# Nanobody substitutions against an ImmA/IrrE family metallo-endopeptidase

The target is an ImmA/IrrE family metallo-endopeptidase from Pseudoflavonifractor.

Target sequence: MNKVSFSGICKKYGIRLHSFRAAEKYMKMVNLDPSKSSGYSVYQNNPIILYDDERPIEEIRFTVAHELGHILLGHLNYRQKDGVIPEWAEQEANTFASVLIANEILKQCGKGDFTK

Starting nanobody (numbered sequentially, not by an antibody scheme): QVQLVESGGGLVQAGGSLRLSCAASGSTDSILTTGWYRQAPGKERELVAAIISADGSKYYADSVKGRFTISRDNAKNTVYLQMNSLKPEDTAVYYCAAALLDDQRRYWGQGTQVTVSS

The predicted pose of the binder on its target:
Amino acid sequence: MNKVSFSGICKKYGIRLHSFRAAEKYMKMVNLDPSKSSGYSVYQNNPIILYDDERPIEEIRFTVAHELGHILLGHLNYRQKDGVIPEWAEQEANTFASVLIANEILKQCGKGDFTK
Amino acid sequence: QVQLVESGGGLVQAGGSLRLSCAASGSTDSILTTGWYRQAPGKERELVAAIISADGSKYYADSVKGRFTISRDNAKNTVYLQMNSLKPEDTAVYYCAAALLDDQRRYWGQGTQVTVSS
Repeated sequence: MNKVSFSGICKKYGIRLHSFRAAEKYMKMVNLDPSKSSGYSVYQNNPIILYDDERPIEEIRFTVAHELGHILLGHLNYRQKDGVIPEWAEQEANTFASVLIANEILKQCGKGDFTK
Repeated sequence: QVQLVESGGGLVQAGGSLRLSCAASGSTDSILTTGWYRQAPGKERELVAAIISADGSKYYADSVKGRFTISRDNAKNTVYLQMNSLKPEDTAVYYCAAALLDDQRRYWGQGTQVTVSS
């Protein structure tokens, strides 16, 4: 089973990746409901991406890329009081996620990096 | 906190080229991503191109792929958008934006007008 990665960017910026299962205690402490989303991005002292590890790997990959998009594009300070990120930011994160996945697949396959 | 100053906009005929510059000052080491957005009259702002500081990975909107190139000069803290084969549809105010890690806030320049006449 392939691991969900983006490890270069995550290592550079101290972004931590944790499954809902591994982060159960933390999620309860900060009031994040694993039944209401397939992923969350939060920022305390460092950015953290949480994802539902019970989803198919392709869905997990997209969820992580989407949450990474929020962090890289600076969306987390636009979160409303109900925890909802604005629609324009969701659209940007979705678009950015597709590119992040495509670039990561190309790197893993050893093919030329067409972004160079 | 950063300040962004765009330059390089103007009037150009279709098929021509322009190079936009985005000079950053302030806490530039905290920049995660620098992007170019554009907004045409009556339309939503759209992300056109972006470059990730960590590894230089680049994003392009489908409407500009093959025509626009984003690049970064780290020594000058400046990001460029080379715009070739310009079309009237590219007419917009172009904004530079930077996302910072520490405060998860997007910083914007004042915008520069690009007008492509046929």

All structures and effects here are computational predictions, with no experiment to confirm them.

## Round 1: L32I, I52V, D103R

The nanobody's L32 (CDR1) rests against target Y13, I71 and L72, and I52 (CDR2) against target F96. The backbone of D103 (CDR3) hydrogen-bonds to target N77.

The substitutions are predicted to be tolerated, with no real gain, so the starting design remains the incumbent. I32 loses target I71, V52 adds L72, and R103 keeps the backbone bond. The small packing changes may offset each other.

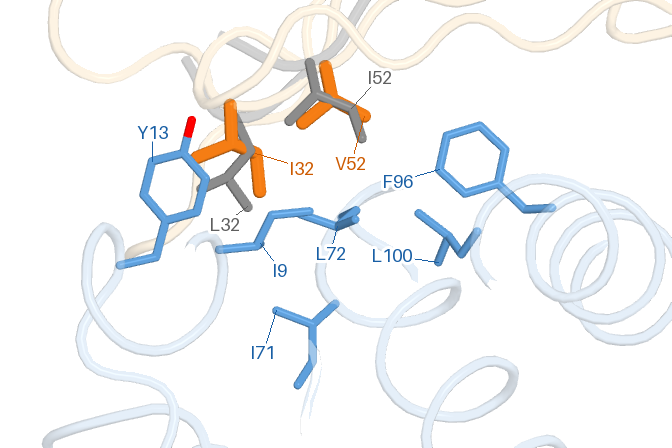
L32I and I52V near target Y13, I71, L72 and F96, with old side chains gray, new ones orange and target residues blue. Only one of the repeated predictions is pictured each time, with dashes for its possible hydrogen bonds; the text counts only contacts that most of the models share.

## Round 2: L32M, L101V, R106K

L32 again starts against target Y13, I71 and L72. In CDR3, L101 touches target P47, while R106 lies along L73, G74 and W88 and forms a salt bridge with E92.

This variant comes out ahead in the prediction and becomes the incumbent. M32 keeps all three partners, V101 adds target Y13, and K106 retains the salt bridge while trading its packing for a hydrogen bond to the L73 backbone. Flexible methionine may fit the hydrophobic patch better, though no substitution is tested alone.

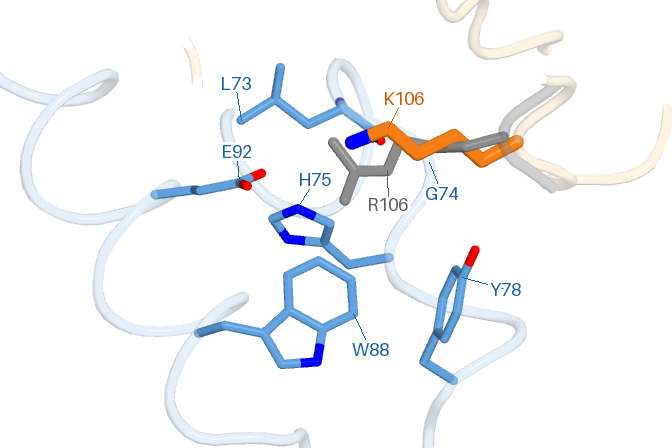
R106K beside target L73, G74, W88 and E92.

## Round 3: S57T, D103R

S57 in CDR2 hydrogen-bonds to target N103, and D103 holds target N77 through its backbone.

The pair is predicted to stabilize the complex and is carried forward. T57 only grazes the target, but the R103 backbone bonds to both target Y43 and N77, taking over Y43 from nanobody D102. CDR3 may be better seated, although D103R brought no net gain with its round 1 partners.

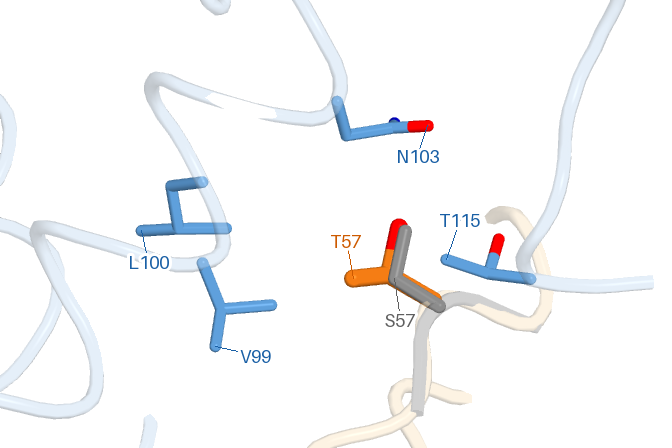
S57T near target V99, L100 and N103.

## Round 4: A54G, T57R, Y59D

All three sites are in CDR2. A54 nestles against target K12 and Y13, with a backbone bond to Y13. T57 skims V99, L100 and N103, and Y59 covers T95, F96 and V99.

The set is predicted to be severely damaging and is dropped. No reliable pose emerges. Plausibly, aspartate is costly on a hydrophobic surface and glycine gives up a snug methyl contact.

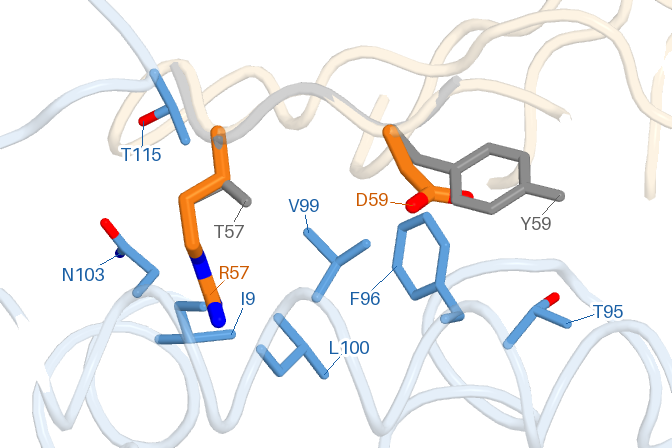
Y59D and T57R laid onto the earlier design's pose, near target F96, V99 and N103.

## Round 5: A50Y, D55A, R103N

In CDR2, A50 lightly touches target F96 and D55 leans on target I9. R103 makes its backbone bonds to target Y43 and N77.

The variant is predicted to bind worse, and the incumbent stays. Y50 reaches target L73 and F96, and A55 meets V4, but N103 loses both bonds. Nanobody L47 and Y59 also lose packing, suggesting that the added ring disturbs its neighbours.

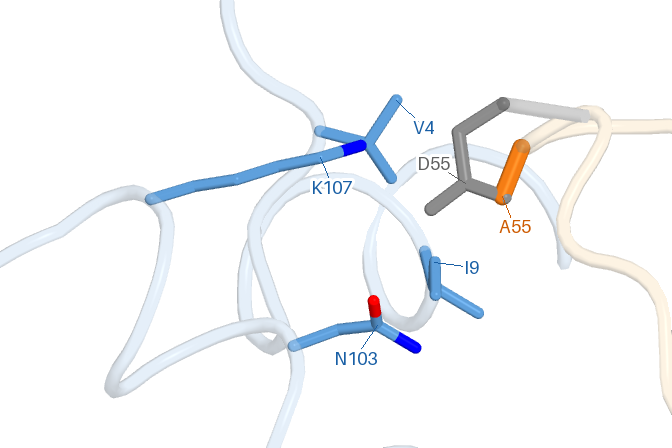
D55A near target V4, I9 and K107.

## Round 6: G56R, Y59N, K106R

G56 in CDR2 has no lasting contact. Y59 lies over target T95, F96 and V99, and K106 both touches L73 and bonds to its backbone.

These substitutions come out behind in the prediction and are discarded. R56 finds no steady partner, and N59 loses target T95. R106 gains packing and a salt bridge to target E92 but gives up the L73 bond. That loss, or a polar amide against F96 and V99, may outweigh the gains.

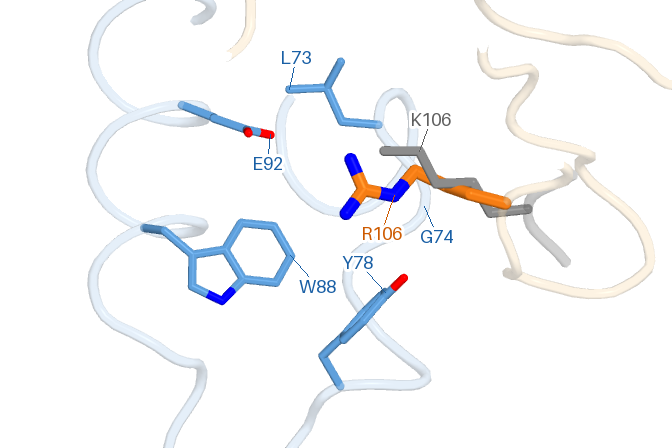
K106R among target L73, Y78, W88 and E92.

## Round 7: K58R, Y59V, Q104N

K58 in CDR2 brushes target V99 and T115, and Y59 sits on T95, F96 and V99. Q104 in CDR3 contacts target Y43, I71 and L76, with a backbone bond to N77.

The combination is predicted to be advantageous and becomes the incumbent. R58 stays peripheral, and V59 keeps target F96 and V99. N104 retains the N77 bond and adds hydrogen bonds to the target backbone at I71, H75 and L76. The shorter amide seems well matched to this stretch of main chain, though the three substitutions share the credit.

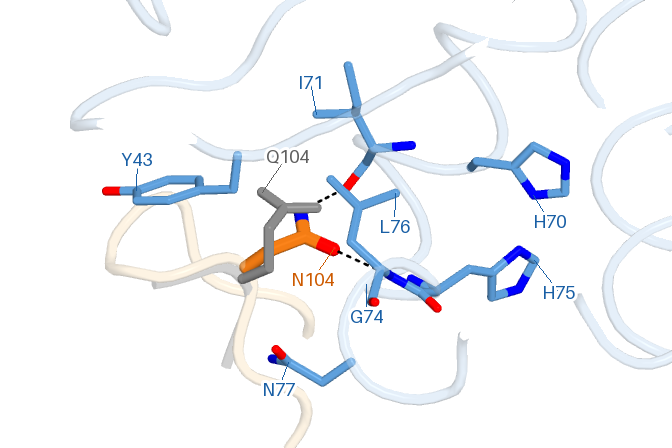
Q104N beside target I71, H75, L76 and N77.

## Round 8: M32L, R58K, V59Y

Each substitution restores a starting residue. M32 contacts target Y13, I71 and L72, R58 grazes V99, and V59 touches F96 and V99.

The prediction puts this variant behind the incumbent, which is retained. L32 and K58 keep the same partners and Y59 regains target T95, while nanobody T33 loses F96. The contacts do little to explain the decline.

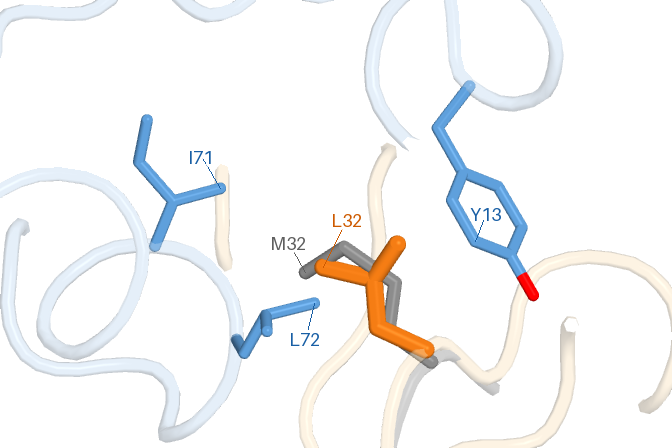
M32L against target Y13, I71 and L72.

## Round 9: A99S, R103D, K106R

In CDR3, A99 rests on target L73 and K106 bonds to that residue's backbone. R103 lies against target Y43 and makes backbone bonds to Y43 and N77.

The set is predicted to destabilize the complex and is not kept. S99 adds a bond to the target L72 backbone, and R106 adds W88 packing and the E92 salt bridge. However, D103 loses both its bonds and N104 loses its bond to target H75, so a loosened CDR3 is a likely cause.

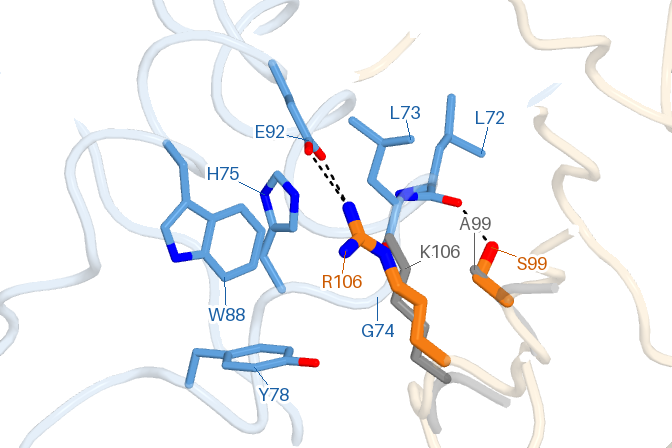
K106R and A99S near target L72, L73, W88 and E92.

## Round 10: A54W, R58I, K106I

A54 sits against target K12 and Y13, R58 skims V99, and K106 bonds to the L73 backbone.

The variant is predicted to bind far worse and is set aside. W54 keeps the old contacts and adds target V4 and I9, while I58 remains marginal. I106 touches target G74 and Y78 but has no side-chain donor for L73. Nanobody T33 and A50 both lose F96, perhaps because the bulky tryptophan shifts the binder.

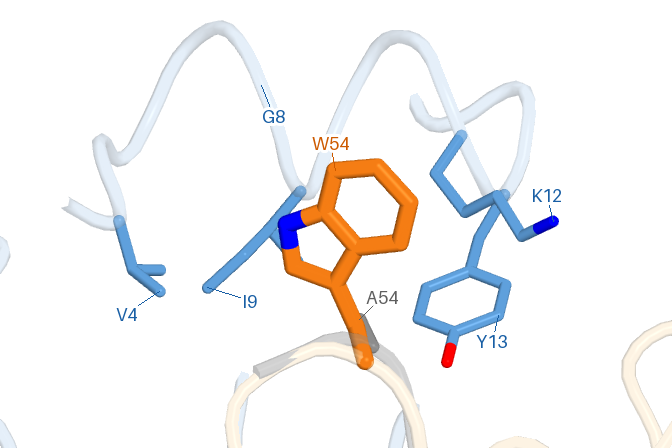
A54W near target V4, I9, K12 and Y13.

## Round 11: A50D, A54I, T57N

In the incumbent, A50 touches target F96, A54 meets K12 and Y13, and T57 hydrogen-bonds to N103.

The variant falls far behind in the prediction and is abandoned. With no dependable pose, the cause is uncertain: D50 would put a charge beside target F96, and branched I54 may not fit where alanine does.

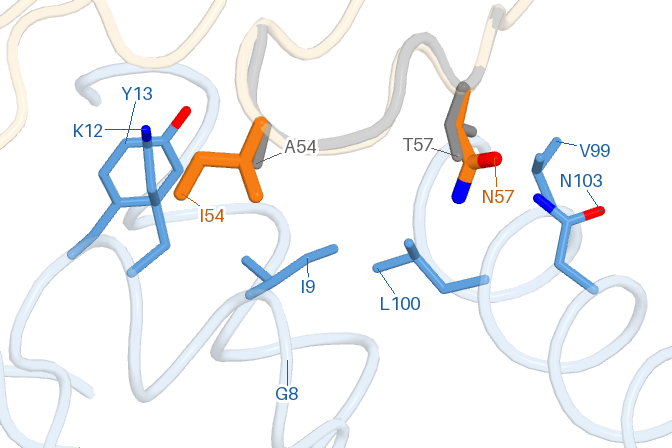
A54I and T57N laid onto the earlier design's pose, near target K12, Y13 and N103.

## Round 12: M32L, R103D, N104G

M32 occupies the target's Y13, I71 and L72 patch. R103 and N104 together hydrogen-bond to target Y43, I71, H75, L76 and N77.

The substitutions are predicted to destabilize the complex greatly, leaving the incumbent in place. L32 keeps its partners, but D103 and G104 make only glancing contact. New backbone bonds from nanobody V101 and D102 to target Y43 apparently cannot replace the lost network.

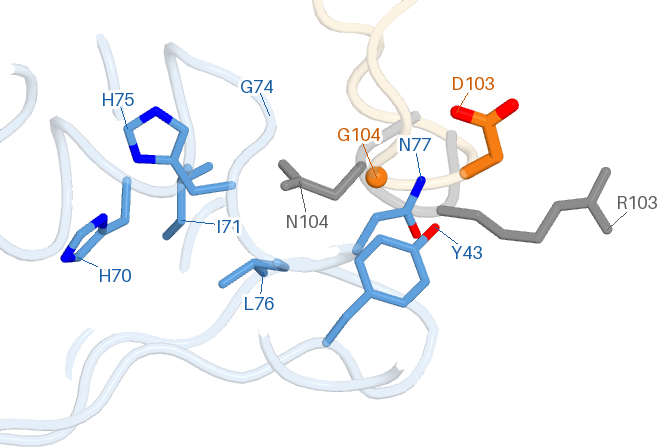
N104G and R103D near target Y43, I71, H75, L76 and N77.

## Round 13: M32L, A99S

M32 packs against target Y13, I71 and L72, and A99 against target L73.

The pair is predicted to bind worse and is not adopted. Those contacts all persist, and S99 adds a bond to the target L72 backbone, so they offer no clear explanation. Leucine may fit less closely, or burying the serine hydroxyl may cost more than its bond returns.

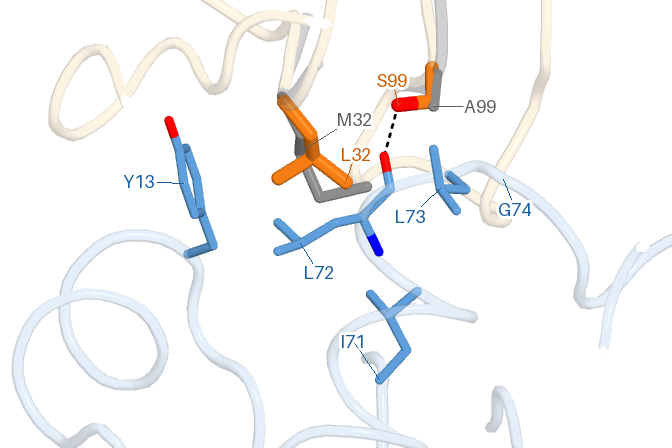
M32L and A99S near target Y13, I71, L72 and L73.

## Round 14: M32I, D55N, R58Y

M32 has its three usual partners, whereas D55 and R58 only brush target I9 and V99, respectively.

This set is predicted to be highly damaging, and the incumbent stands. No trustworthy pose is available to show why. Isoleucine at 32 was tolerated in round 1, though in place of leucine and with other partners, so it cannot be singled out.

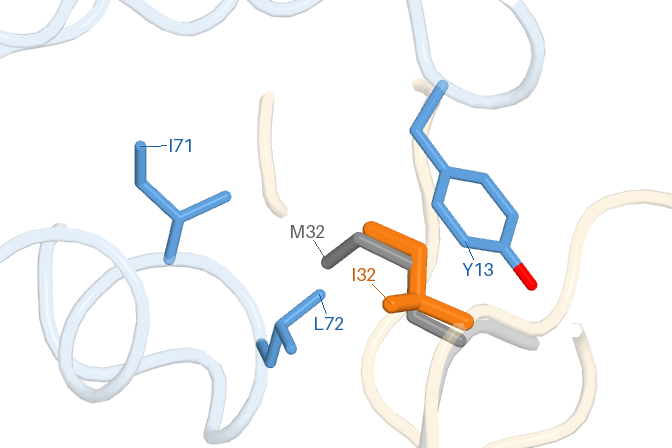
M32I beside target Y13, I71 and L72.

## Round 15: T33S, S53A, V59I

T33 in CDR1 bonds to the target L72 backbone and touches F96. S53 in CDR2 grazes target Y13, and V59 contacts F96 and V99.

The variant comes out about level in the prediction and does not replace the incumbent. S33 keeps the bond but loses target F96, A53 remains marginal, and I59 adds L73. Preserving the hydroxyl at 33 and a branched hydrophobe at 59 probably limits the effect.

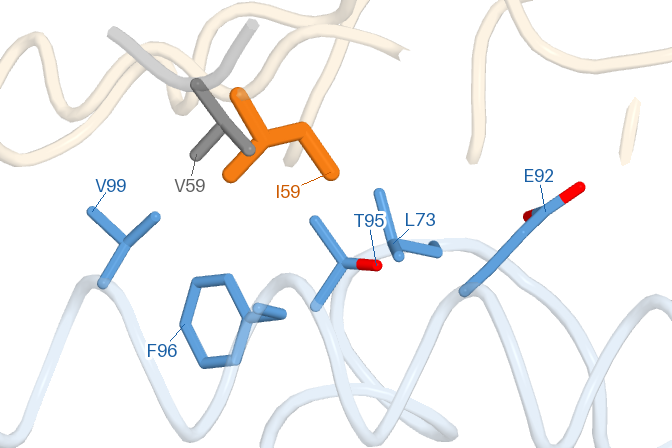
V59I near target L73, F96 and V99.

## Round 16: I31P, D102L, R105Y

All three residues have only faint contacts: I31 in CDR1 with target Y13, and D102 and R105 in CDR3 with target Y43 and N77, respectively.

Predicted binding is much worse, so none is carried forward. P31 packs against target Y13, L102 makes a backbone bond to Y43, and Y105 stays peripheral. Nanobody M32 loses all three partners, suggesting that the neighbouring proline reshapes CDR1.

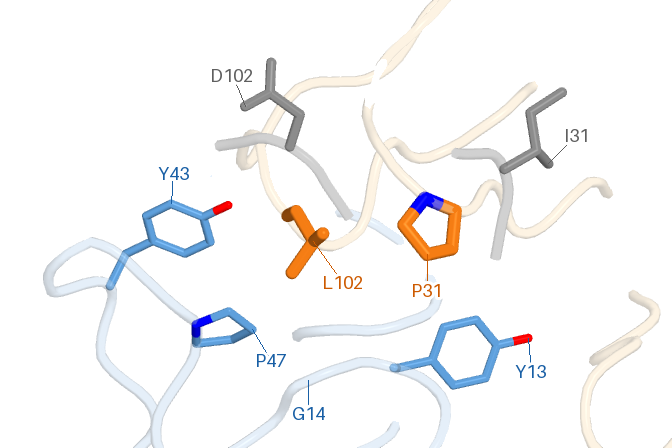
D102L and I31P near target Y13, Y43 and P47.

## Round 17: I31Q, A54R, N104D

I31 skims target Y13, A54 fits against K12 and Y13, and N104 bonds to the backbone of I71, H75 and L76.

The prediction places this variant far behind, and the incumbent is unchanged. Q31 bonds to the target K12 backbone and touches Y13, but nanobody M32 again loses its patch. R54 only grazes target K12, whose like charge may repel it. D104 loses the hydrogen bonds, probably because a carboxylate cannot donate to backbone carbonyls.

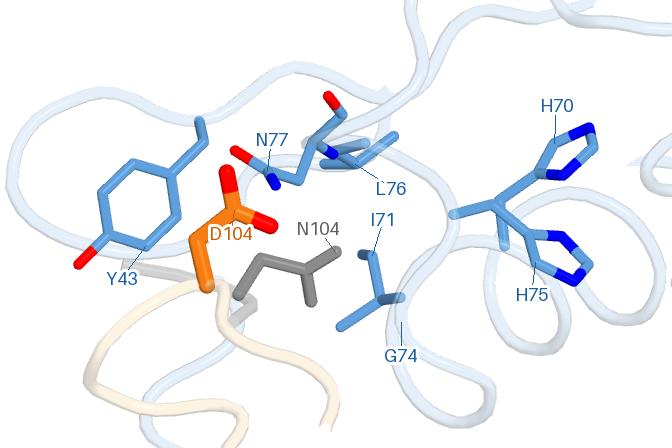
N104D beside target I71, H75, L76 and N77.

## Final design

The round 7 design is the best overall and is predicted to bind far better than the start, with a confidently modelled interface. It carries L32M, S57T, K58R, Y59V, L101V, D103R, Q104N and R106K.

Final sequence: QVQLVESGGGLVQAGGSLRLSCAASGSTDSIMTTGWYRQAPGKERELVAAIISADGTRVYADSVKGRFTISRDNAKNTVYLQMNSLKPEDTAVYYCAAALVDRNRKYWGQGTQVTVSS

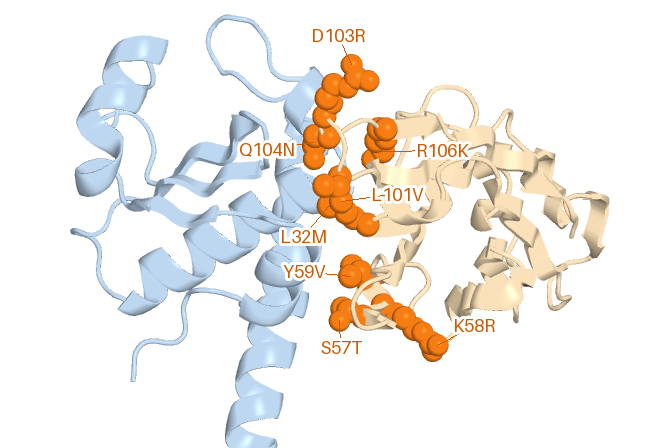
The final complex, with the target pale blue, the nanobody pale orange and side chains that differ from the start as orange spheres.

## What the target wants

The predictions favor compact hydrophobic packing combined with hydrogen bonds to the target's backbone, though every preference is inferred from grouped substitutions. Methionine at nanobody position 32 suits target Y13, I71 and L72, with a hydroxyl at 33 to bond to L72. Target F96 and V99 suit valine or isoleucine at 59, supported by A50 and I52, while alanine at 54 fits against target K12 and Y13.

In CDR3, the favored arrangement is A99 on target L73, R103 at Y43 and N77, N104 bonding to the backbone of I71, H75 and L76, and K106 bonding to that of L73.

The predictions argue against replacing A54 or I31, placing polar or acidic residues at 50 or 59, and removing the amide at 104. Extra contacts alone are a poor guide: variants that gain them through W54, S99 or a return to R106 all come out behind.